The starting design is a nanobody directed at Peptidase M15 from Prevotella ruminicola. All structures and binding outcomes here are computed predictions, not measurements.

Target sequence: MWLEVLRKRYNERYGHAEPVVINSGYRSPQLNRKVGGEPTSNHLTGCAADIRVYGKEQLLRYATILLDYADETHQDFDELLMEKNRHNKPWLHFAVRPQGNRRKTDFMVV

Starting nanobody: QVQLVESGGGLVQAGGSLRLSCAASGSVNPIFVEGWYRQAPGKQRELVAAIFKDLRTEYADSVKGRFTLSRDNAKNTVYLQMNSLKPEDTAVYYCNVLGSRTYWGQGTQVTVSS

The two are predicted to dock like this:
């Protein structure tokens, strides 16, 4: 639901016909440890997606769409994290749980 | 809660300049991104310029070299200096703060006549 809204609104607003590309979704406990993920990661339960972005401009466009949708619909997400690696390559981590959503946001190096 | 107040909009001739201000007030929360969006009649709201927590800036291609984003930390105010304005810059300009929530100003009208 949320990712379909993201895809549709991004393409309408910015004149694209592109998919939203997920670089990482569910992670097994073994894979999660291998990539340095938290023991309580939303990836372990399939509640998270690491969404590919081309640069910080697309990162902001995606984040804004998801935040506006949450506010418009009075819904909570669990995590919306603007993440980057040491080489300044960004992605958007977005997570929604069945219950206990925190609306946690941050901008961080992972 | 953060409240955002925009000012500085108006009517200007093509080639002219305006400076938009966005004063933020309210509780101090982590702020990750501050910036400006604009919405022309019949169009979607689009990113104009933003500054991230790491102080890096991003500009829409259509405004690069003409618009400059700056911040006055003492006044908790973000400025958008708009030079070499074109009629296609005509829009309502909204200040935006992204933190634990998204905060928007009420908007300020910029009209560029030919």
């Amino acid at each position: 639901m949320w990712l379909e809204v993201l895809r549709k609104r991004y393409n309408e607003r910015y004149g694209h016909a592109e998919p939203v590309v997920i670089n990482s979704g569910y992670r097994s406990p073994q894979l999660n440890r291998k990539v340095g993920g938290e023991p309580t990661s939303n990836h372990l339960t399939g509640c998270a997606a690491d969404i590919r972005v081309y640069g910080k401009e697309q990162l902001l466009r995606y984040a804004t769409i998801l935040l506006d949708y949450a506010d418009e619909t009075h819904q909570d997400f669990d995590e919306l994290l603007m993440e980057k690696n040491r080489h300044n390559k960004p992605w958007l981590h977005f997570a929604v749980r069945p219950q206990g959503n925190r609306r946690k946001t941050d901008f961080m190096v992972v | 809660q953060v409240q955002l107040v925009e000012s500085g909009g108006g009517l200007v001739q093509a080639g002219g300049s305006l400076r938009l201000s966005c004063a933020a007030s309210g509780s101090v929360n982590p702020i990750f991104v501050e910036g400006w969006y604009r919405q022309a009649p019949g169009k979607q709201r689009e990113l104009v310029a933003a500054i991230f927590k790491d102080l890096r800036t991003e500009y829409a291609d259509s405004v690069k070299g003409r618009f400059t984003l700056s911040r006055d930390n003492a006044k908790n105010t973000v400025y958008l200096q708009m030079n070499s304005l074109k009629p296609e810059d005509t829009a309502v300009y909204y200040c935006n703060v992204l933190g634990s929530r998204t905060y928007w100003g009420q908007g300020t009208q910029v009209t560029v006549s030919s």

Residues are numbered sequentially along each chain, not by an antibody scheme. The nanobody lies across a target helix and neighbouring strands. Its F32 and V33 (CDR1), F52 (CDR2) and L98 (CDR3) together cover target L60, L67, M82 and T105 to F107. Binder K53 pairs with target D106, and binder D54 with target K56 and K84. The CDR3 backbone hydrogen-bonds to target T105, while framework Y37 and R45 reach target T64 and D68.

## Variant 1: L98F+T102L

L98F+T102L greatly improves predicted binding. Binder F98 keeps the leucine's contacts with target L67 and M82 and adds L60 and A63. Binder L102 rests on target T64 and L67, where threonine only grazed the helix. Binder S100 gains a backbone hydrogen bond to target R103 and binder R101 a salt bridge to target D71, while binder Y37 loses its bond to target T64.

Fuller hydrophobic coverage probably helps, though the two substitutions cannot be credited separately. Both enter the working design.

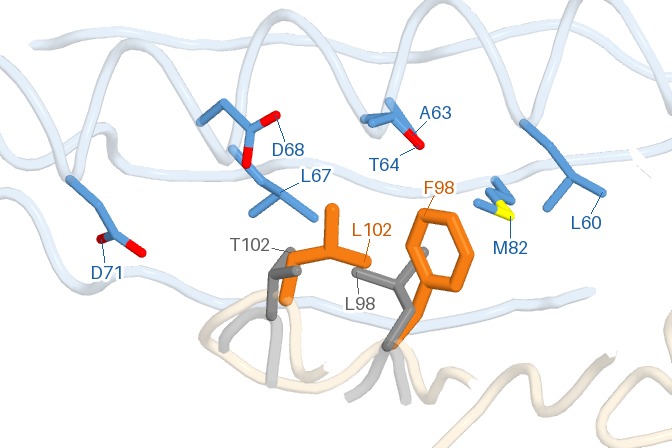
L98F+T102L near target L60, A63, T64, L67 and M82, with old side chains gray, new ones orange and target residues blue. Each close-up shows one of several predicted models, with close polar atoms joined by dashes; a bond that most other predictions lack is treated as absent in the text.

## Variant 2: F52Y

F52Y is computed to be strongly unfavorable. Binder F52 sits against target K56, L60 and F107, but the tyrosine variant yields no reliable pose, so the cause is uncertain. F52 stays.

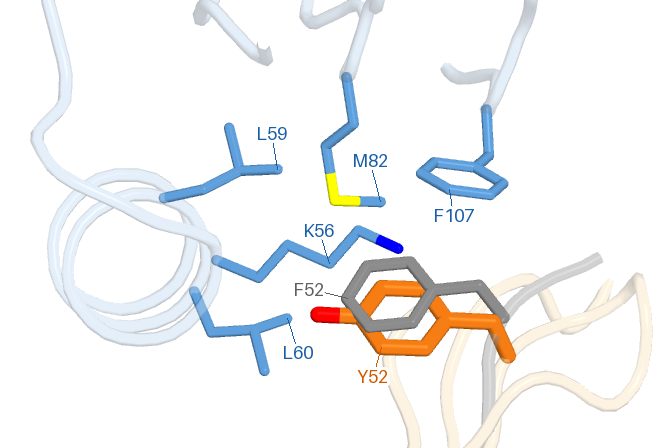
F52Y with target K56, L60, M82 and F107.

## Variant 3: S100T

With S100T, the modelled interface deteriorates sharply. The serine's backbone bond to target R103 disappears, and threonine only brushes target T105. Binder F32 and K53 also lose contact with target M82 and F107, respectively. A branched side chain may not fit this part of CDR3, and serine is kept.

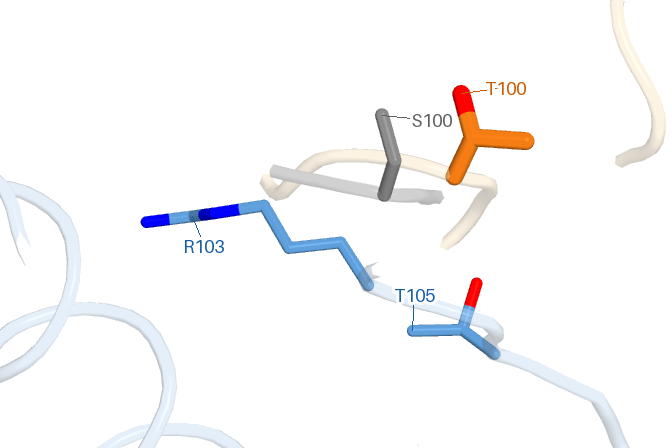
S100T beside target R103 and T105.

## Variant 4: F32M+R101I

F32M+R101I is predicted to destabilize the complex severely. Neither new residue holds a steady contact, so binder position 32 gives up target M82 and T105 to F107, and position 101 its salt bridge to target D71. The bond from binder G99 to target T105 also goes. Either substitution could be responsible, and neither is kept.

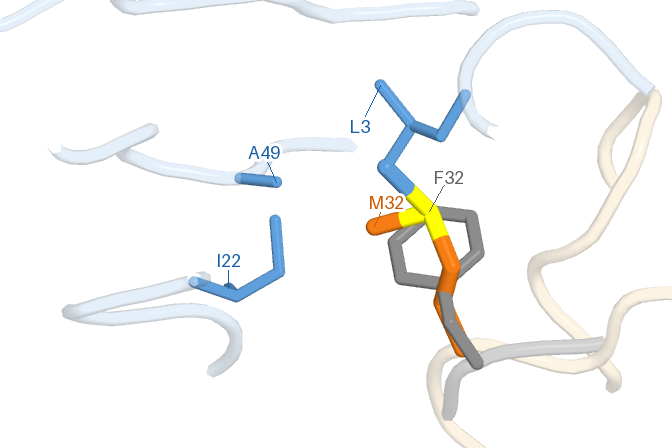
F32M, with the old binder laid onto the new pose and target L3, I22 and A49 drawn.

## Variant 5: F32W

Predicted binding is reduced by F32W. Tryptophan keeps the phenylalanine's contacts and adds a hydrogen bond to target T105, but binder S100 loses its bond to target R103. The larger ring may disturb the neighbouring CDR3, and it is not adopted.

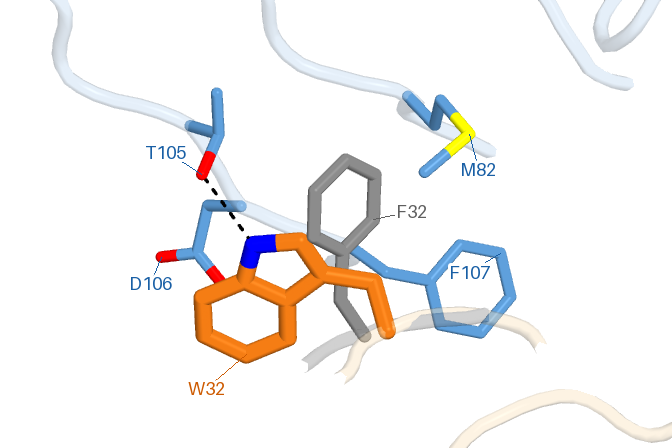
F32W against target M82, T105, D106 and F107.

## Variant 6: R56E

R56E improves the modelled interface. Binder R56 touched target N88 but placed a positive charge near target K84. Glutamate instead forms salt bridges with target K56 and K84. Turning repulsion into attraction is the likely benefit, and R56E joins the working design.

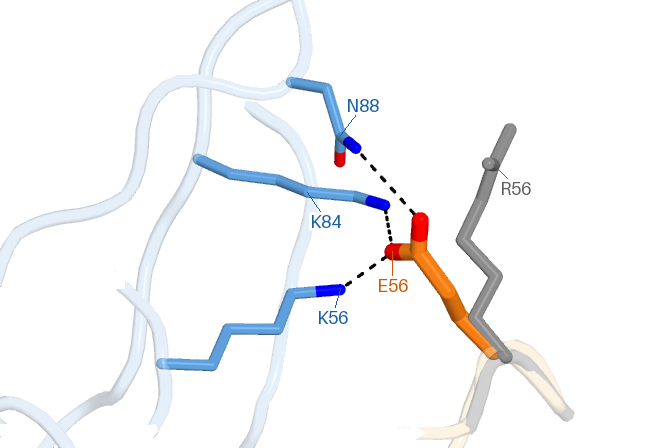
R56E among target K56, K84 and N88.

## Variant 7: F52Y

F52Y, now alongside R56E, reduces predicted binding. The tyrosine retains target K56, L60 and F107 but loses M82, which phenylalanine also touches in the working design. A hydroxyl seems poorly suited to this largely nonpolar site, so F52 remains.

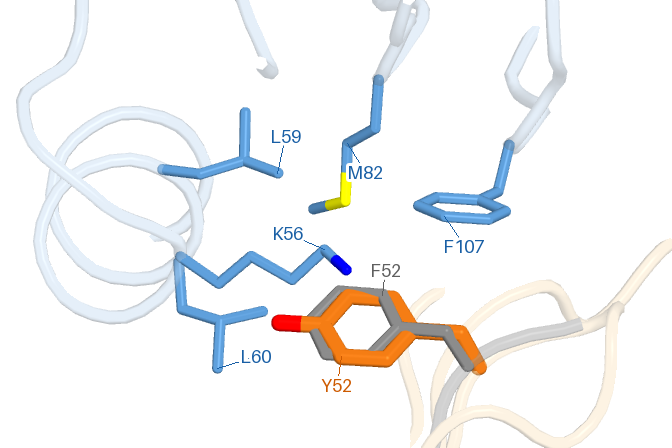
F52Y near target K56, L60, M82 and F107.

## Variant 8: R101K+L102G

R101K+L102G is computed to be highly unfavorable, and the pose shifts. Binder K101 makes a backbone bond to target T105 in place of the arginine's salt bridge to target D71. Glycine has no side chain to replace the leucine's packing on target T64 and L67. Binder F32 and F52 both leave target M82, and gains elsewhere evidently do not compensate. The pair is dropped, with its separate effects unresolved.

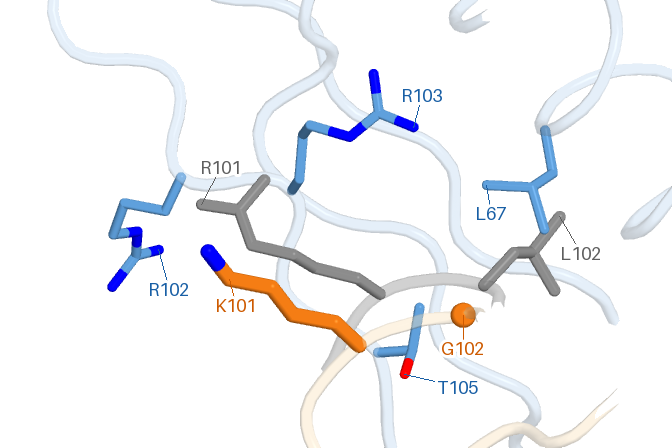
R101K+L102G, with the old binder laid onto the new pose and target L67, R103 and T105 drawn.

## Variant 9: F32H

The modelled interface deteriorates with F32H. Histidine hydrogen-bonds to target T105, including its backbone, but gives up packing on target M82 and F107. Binder F52 loses target M82, binder F98 trades target L60 for L80, and binder S100 loses its bond to target R103. The polar gains apparently do not repay this rearrangement, and histidine is set aside.

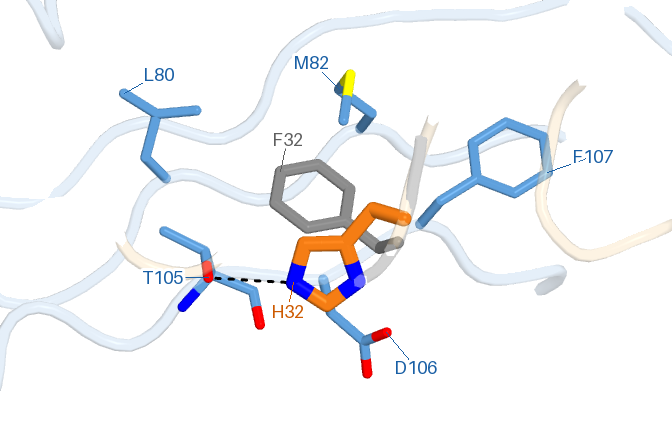
F32H with target L80, M82 and T105 to F107.

## Variant 10: D54N

D54N leaves predicted binding essentially unchanged. Asparagine still lies against target F107 but loses the salt bridge to target K84, and binder K53 slips off that same phenylalanine. The bridge may be dispensable because binder E56 also pairs with the lysine. The working design keeps D54.

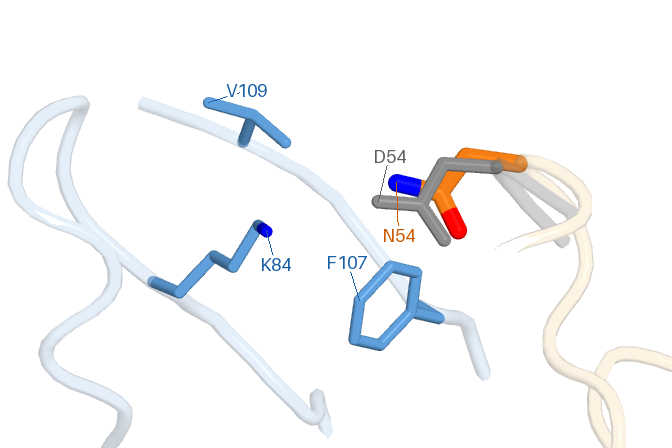
D54N beside target K84, F107 and V109.

## Variant 11: F32H+R101F

F32H+R101F is predicted to destabilize the complex. Binder H32 again exchanges packing on target M82 and F107 for hydrogen bonds to T105. Binder F101 lies against target D71 and R103, removing both a salt bridge and a like-charge clash. F32H alone was also unfavorable, so R101F offers no evident rescue, and neither is retained.

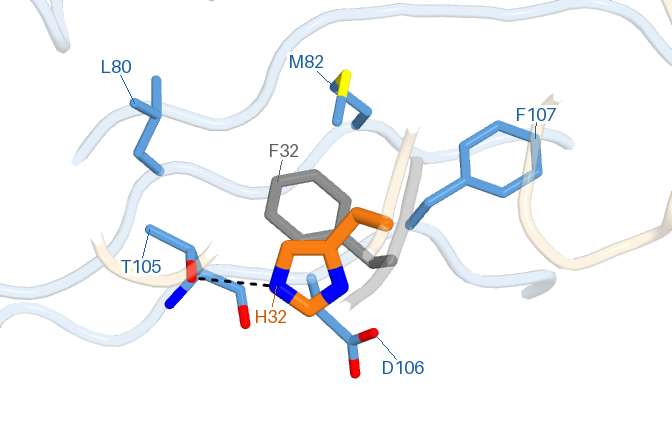
F32H, from the paired substitution, near target M82 and T105 to F107.

## Variant 12: E56D

E56D is computed to be about neutral. The shorter aspartate preserves both salt bridges, to target K56 and K84, suggesting that charge matters more here than reach. Binder E56 stays.

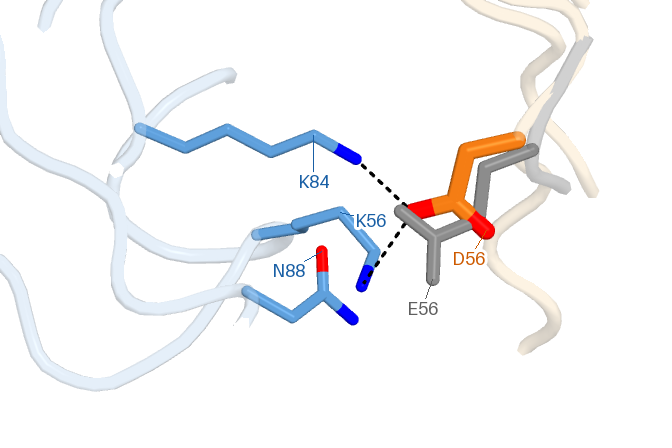
E56D with target K56, K84 and N88.

## Variant 13: S100I

Predicted binding falls steeply with S100I. Like threonine, isoleucine loses the backbone bond to target R103 and only skims T105. Binder F32 and F52 lose target M82, and binder F98 loses target L60. Both replacements branch next to the backbone, which may distort the loop whatever their polarity. S100 is retained.

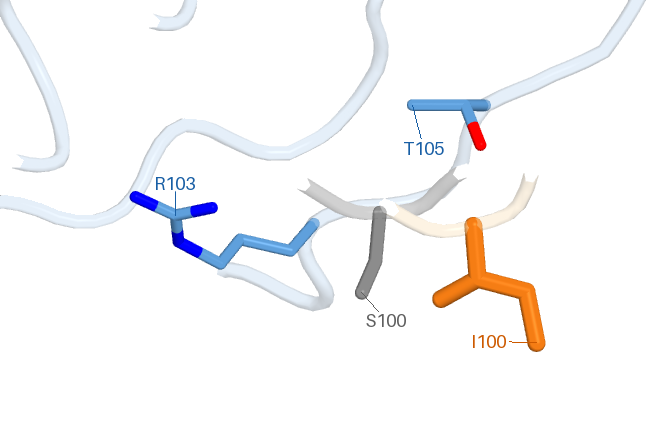
S100I next to target R103 and T105.

## Variant 14: F32Y

F32Y makes the modelled interface deteriorate markedly. Tyrosine bonds to the backbone of target T105 but leaves M82. As with F32H alone, binder F52, F98 and S100 lose their links to target M82, L60 and R103, respectively. Another ring with a polar group appears to unsettle its neighbours, although the contacts do not explain the larger penalty. It is not carried forward.

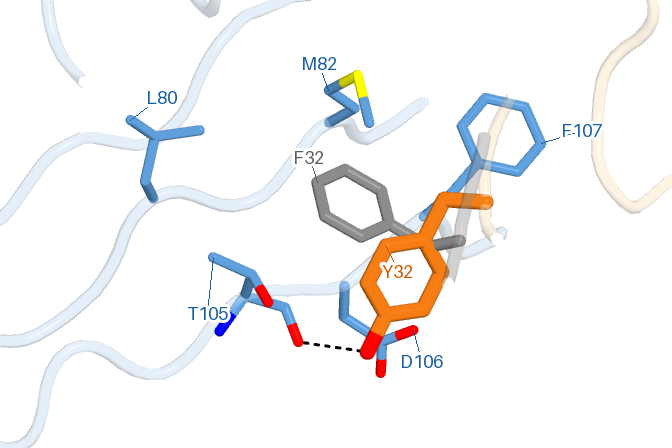
F32Y among target L80, M82 and T105 to F107.

## Variant 15: F98T

F98T is predicted to destabilize the complex strongly. Binder F98 covered target L60, A63, L67 and M82, whereas threonine scarcely reaches the two leucines. A new backbone bond from binder S100 to target T105 does not offset this. The patch seems to need nonpolar bulk, and F98 stays.

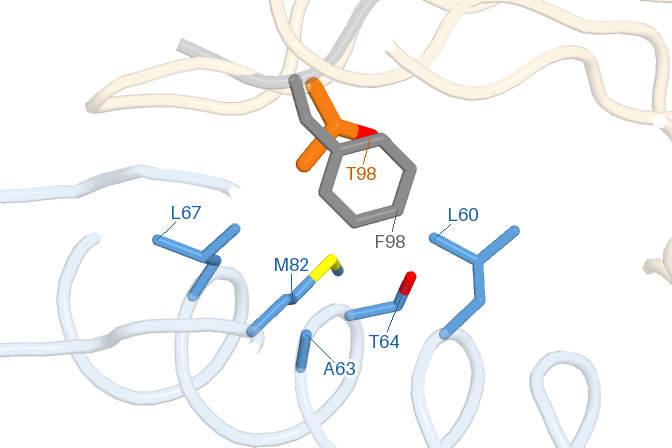
F98T facing target L60, A63, T64, L67 and M82.

## Variant 16: F32V

Predicted binding is improved by F32V. Valine keeps contact with target T105, D106 and F107 while releasing M82. Binder F98 gains target L80 and T105 at the expense of L60, binder D54 gains a salt bridge to target K56, and framework L47 leaves target E57. A compact nonpolar residue may give F98 room to settle against the strands. F32V enters the working design.

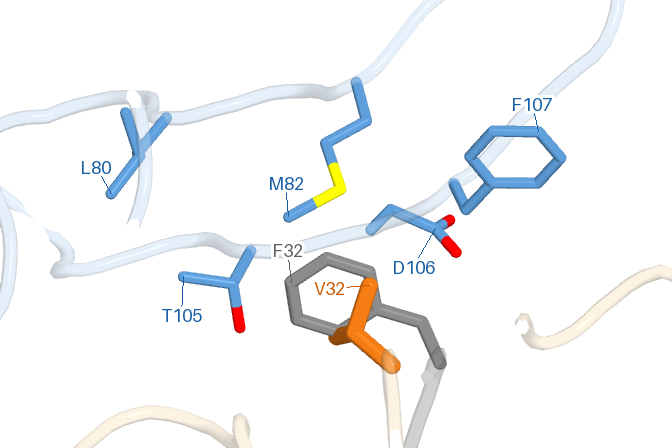
F32V against target L80, M82 and T105 to F107.

## Variant 17: D54N+E58N

With D54N+E58N, predicted binding is about the same. Binder N54 loses the salt bridges to target K56 and K84 but stays on F107. Binder N58 keeps contact with target K56 and adds E57. Binder T57 gains a backbone bond to target K56 and binder E56 reaches target F107, while binder F52 loses target M82. These changes may roughly cancel, and the working design is left as it is.

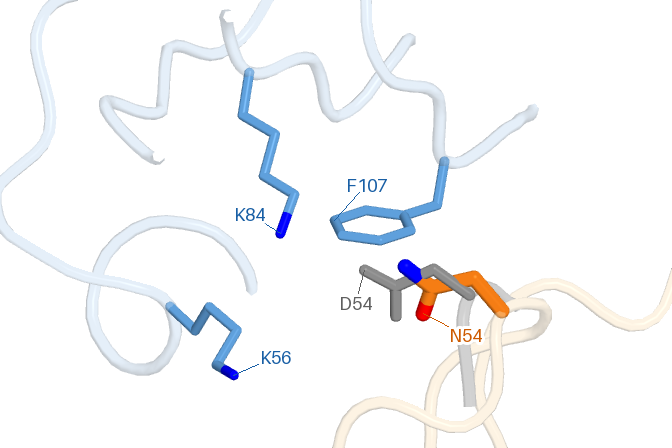
D54N, from the paired substitution, with target K56, K84 and F107.

## The final design and what the target favors

The best design is variant 16, carrying F32V+R56E+L98F+T102L. Its modelled interface is confident, and its predicted binding is greatly improved over the start.

Final nanobody: QVQLVESGGGLVQAGGSLRLSCAASGSVNPIVVEGWYRQAPGKQRELVAAIFKDLETEYADSVKGRFTLSRDNAKNTVYLQMNSLKPEDTAVYYCNVFGSRLYWGQGTQVTVSS

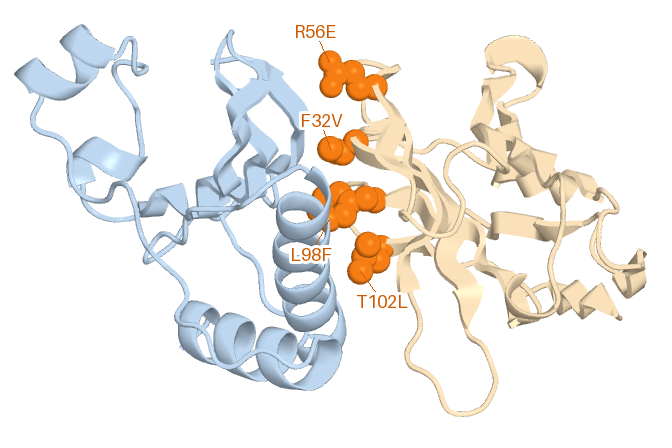
The final complex, with the target pale blue, the binder pale orange and side chains that differ from the start as orange spheres.

The predictions favor a hydrophobic centre. Binder position 98 wants a large nonpolar side chain, here phenylalanine, over target A63, L67, L80 and M82. Position 52 prefers phenylalanine to tyrosine against target L60, M82 and F107. Leucine at binder 102 extends the coverage along target T64 and L67, though it was never tested alone.

Against target T105 to F107, binder position 32 does best with compact, nonpolar valine. Serine is favored at binder 100, where the backbone bonds to target R103. Facing target K56 and K84, binder position 56 favors either acidic residue, and with glutamate there the charge at 54 appears optional.

The predictions argue against a positive charge at binder 56, a small polar residue at 98, branching next to the backbone at 100, and tryptophan, histidine or tyrosine at 32. Each of those three rings gains a hydrogen bond to target T105 yet reduces predicted binding, so a new bond is best judged by what happens to the contacts around it.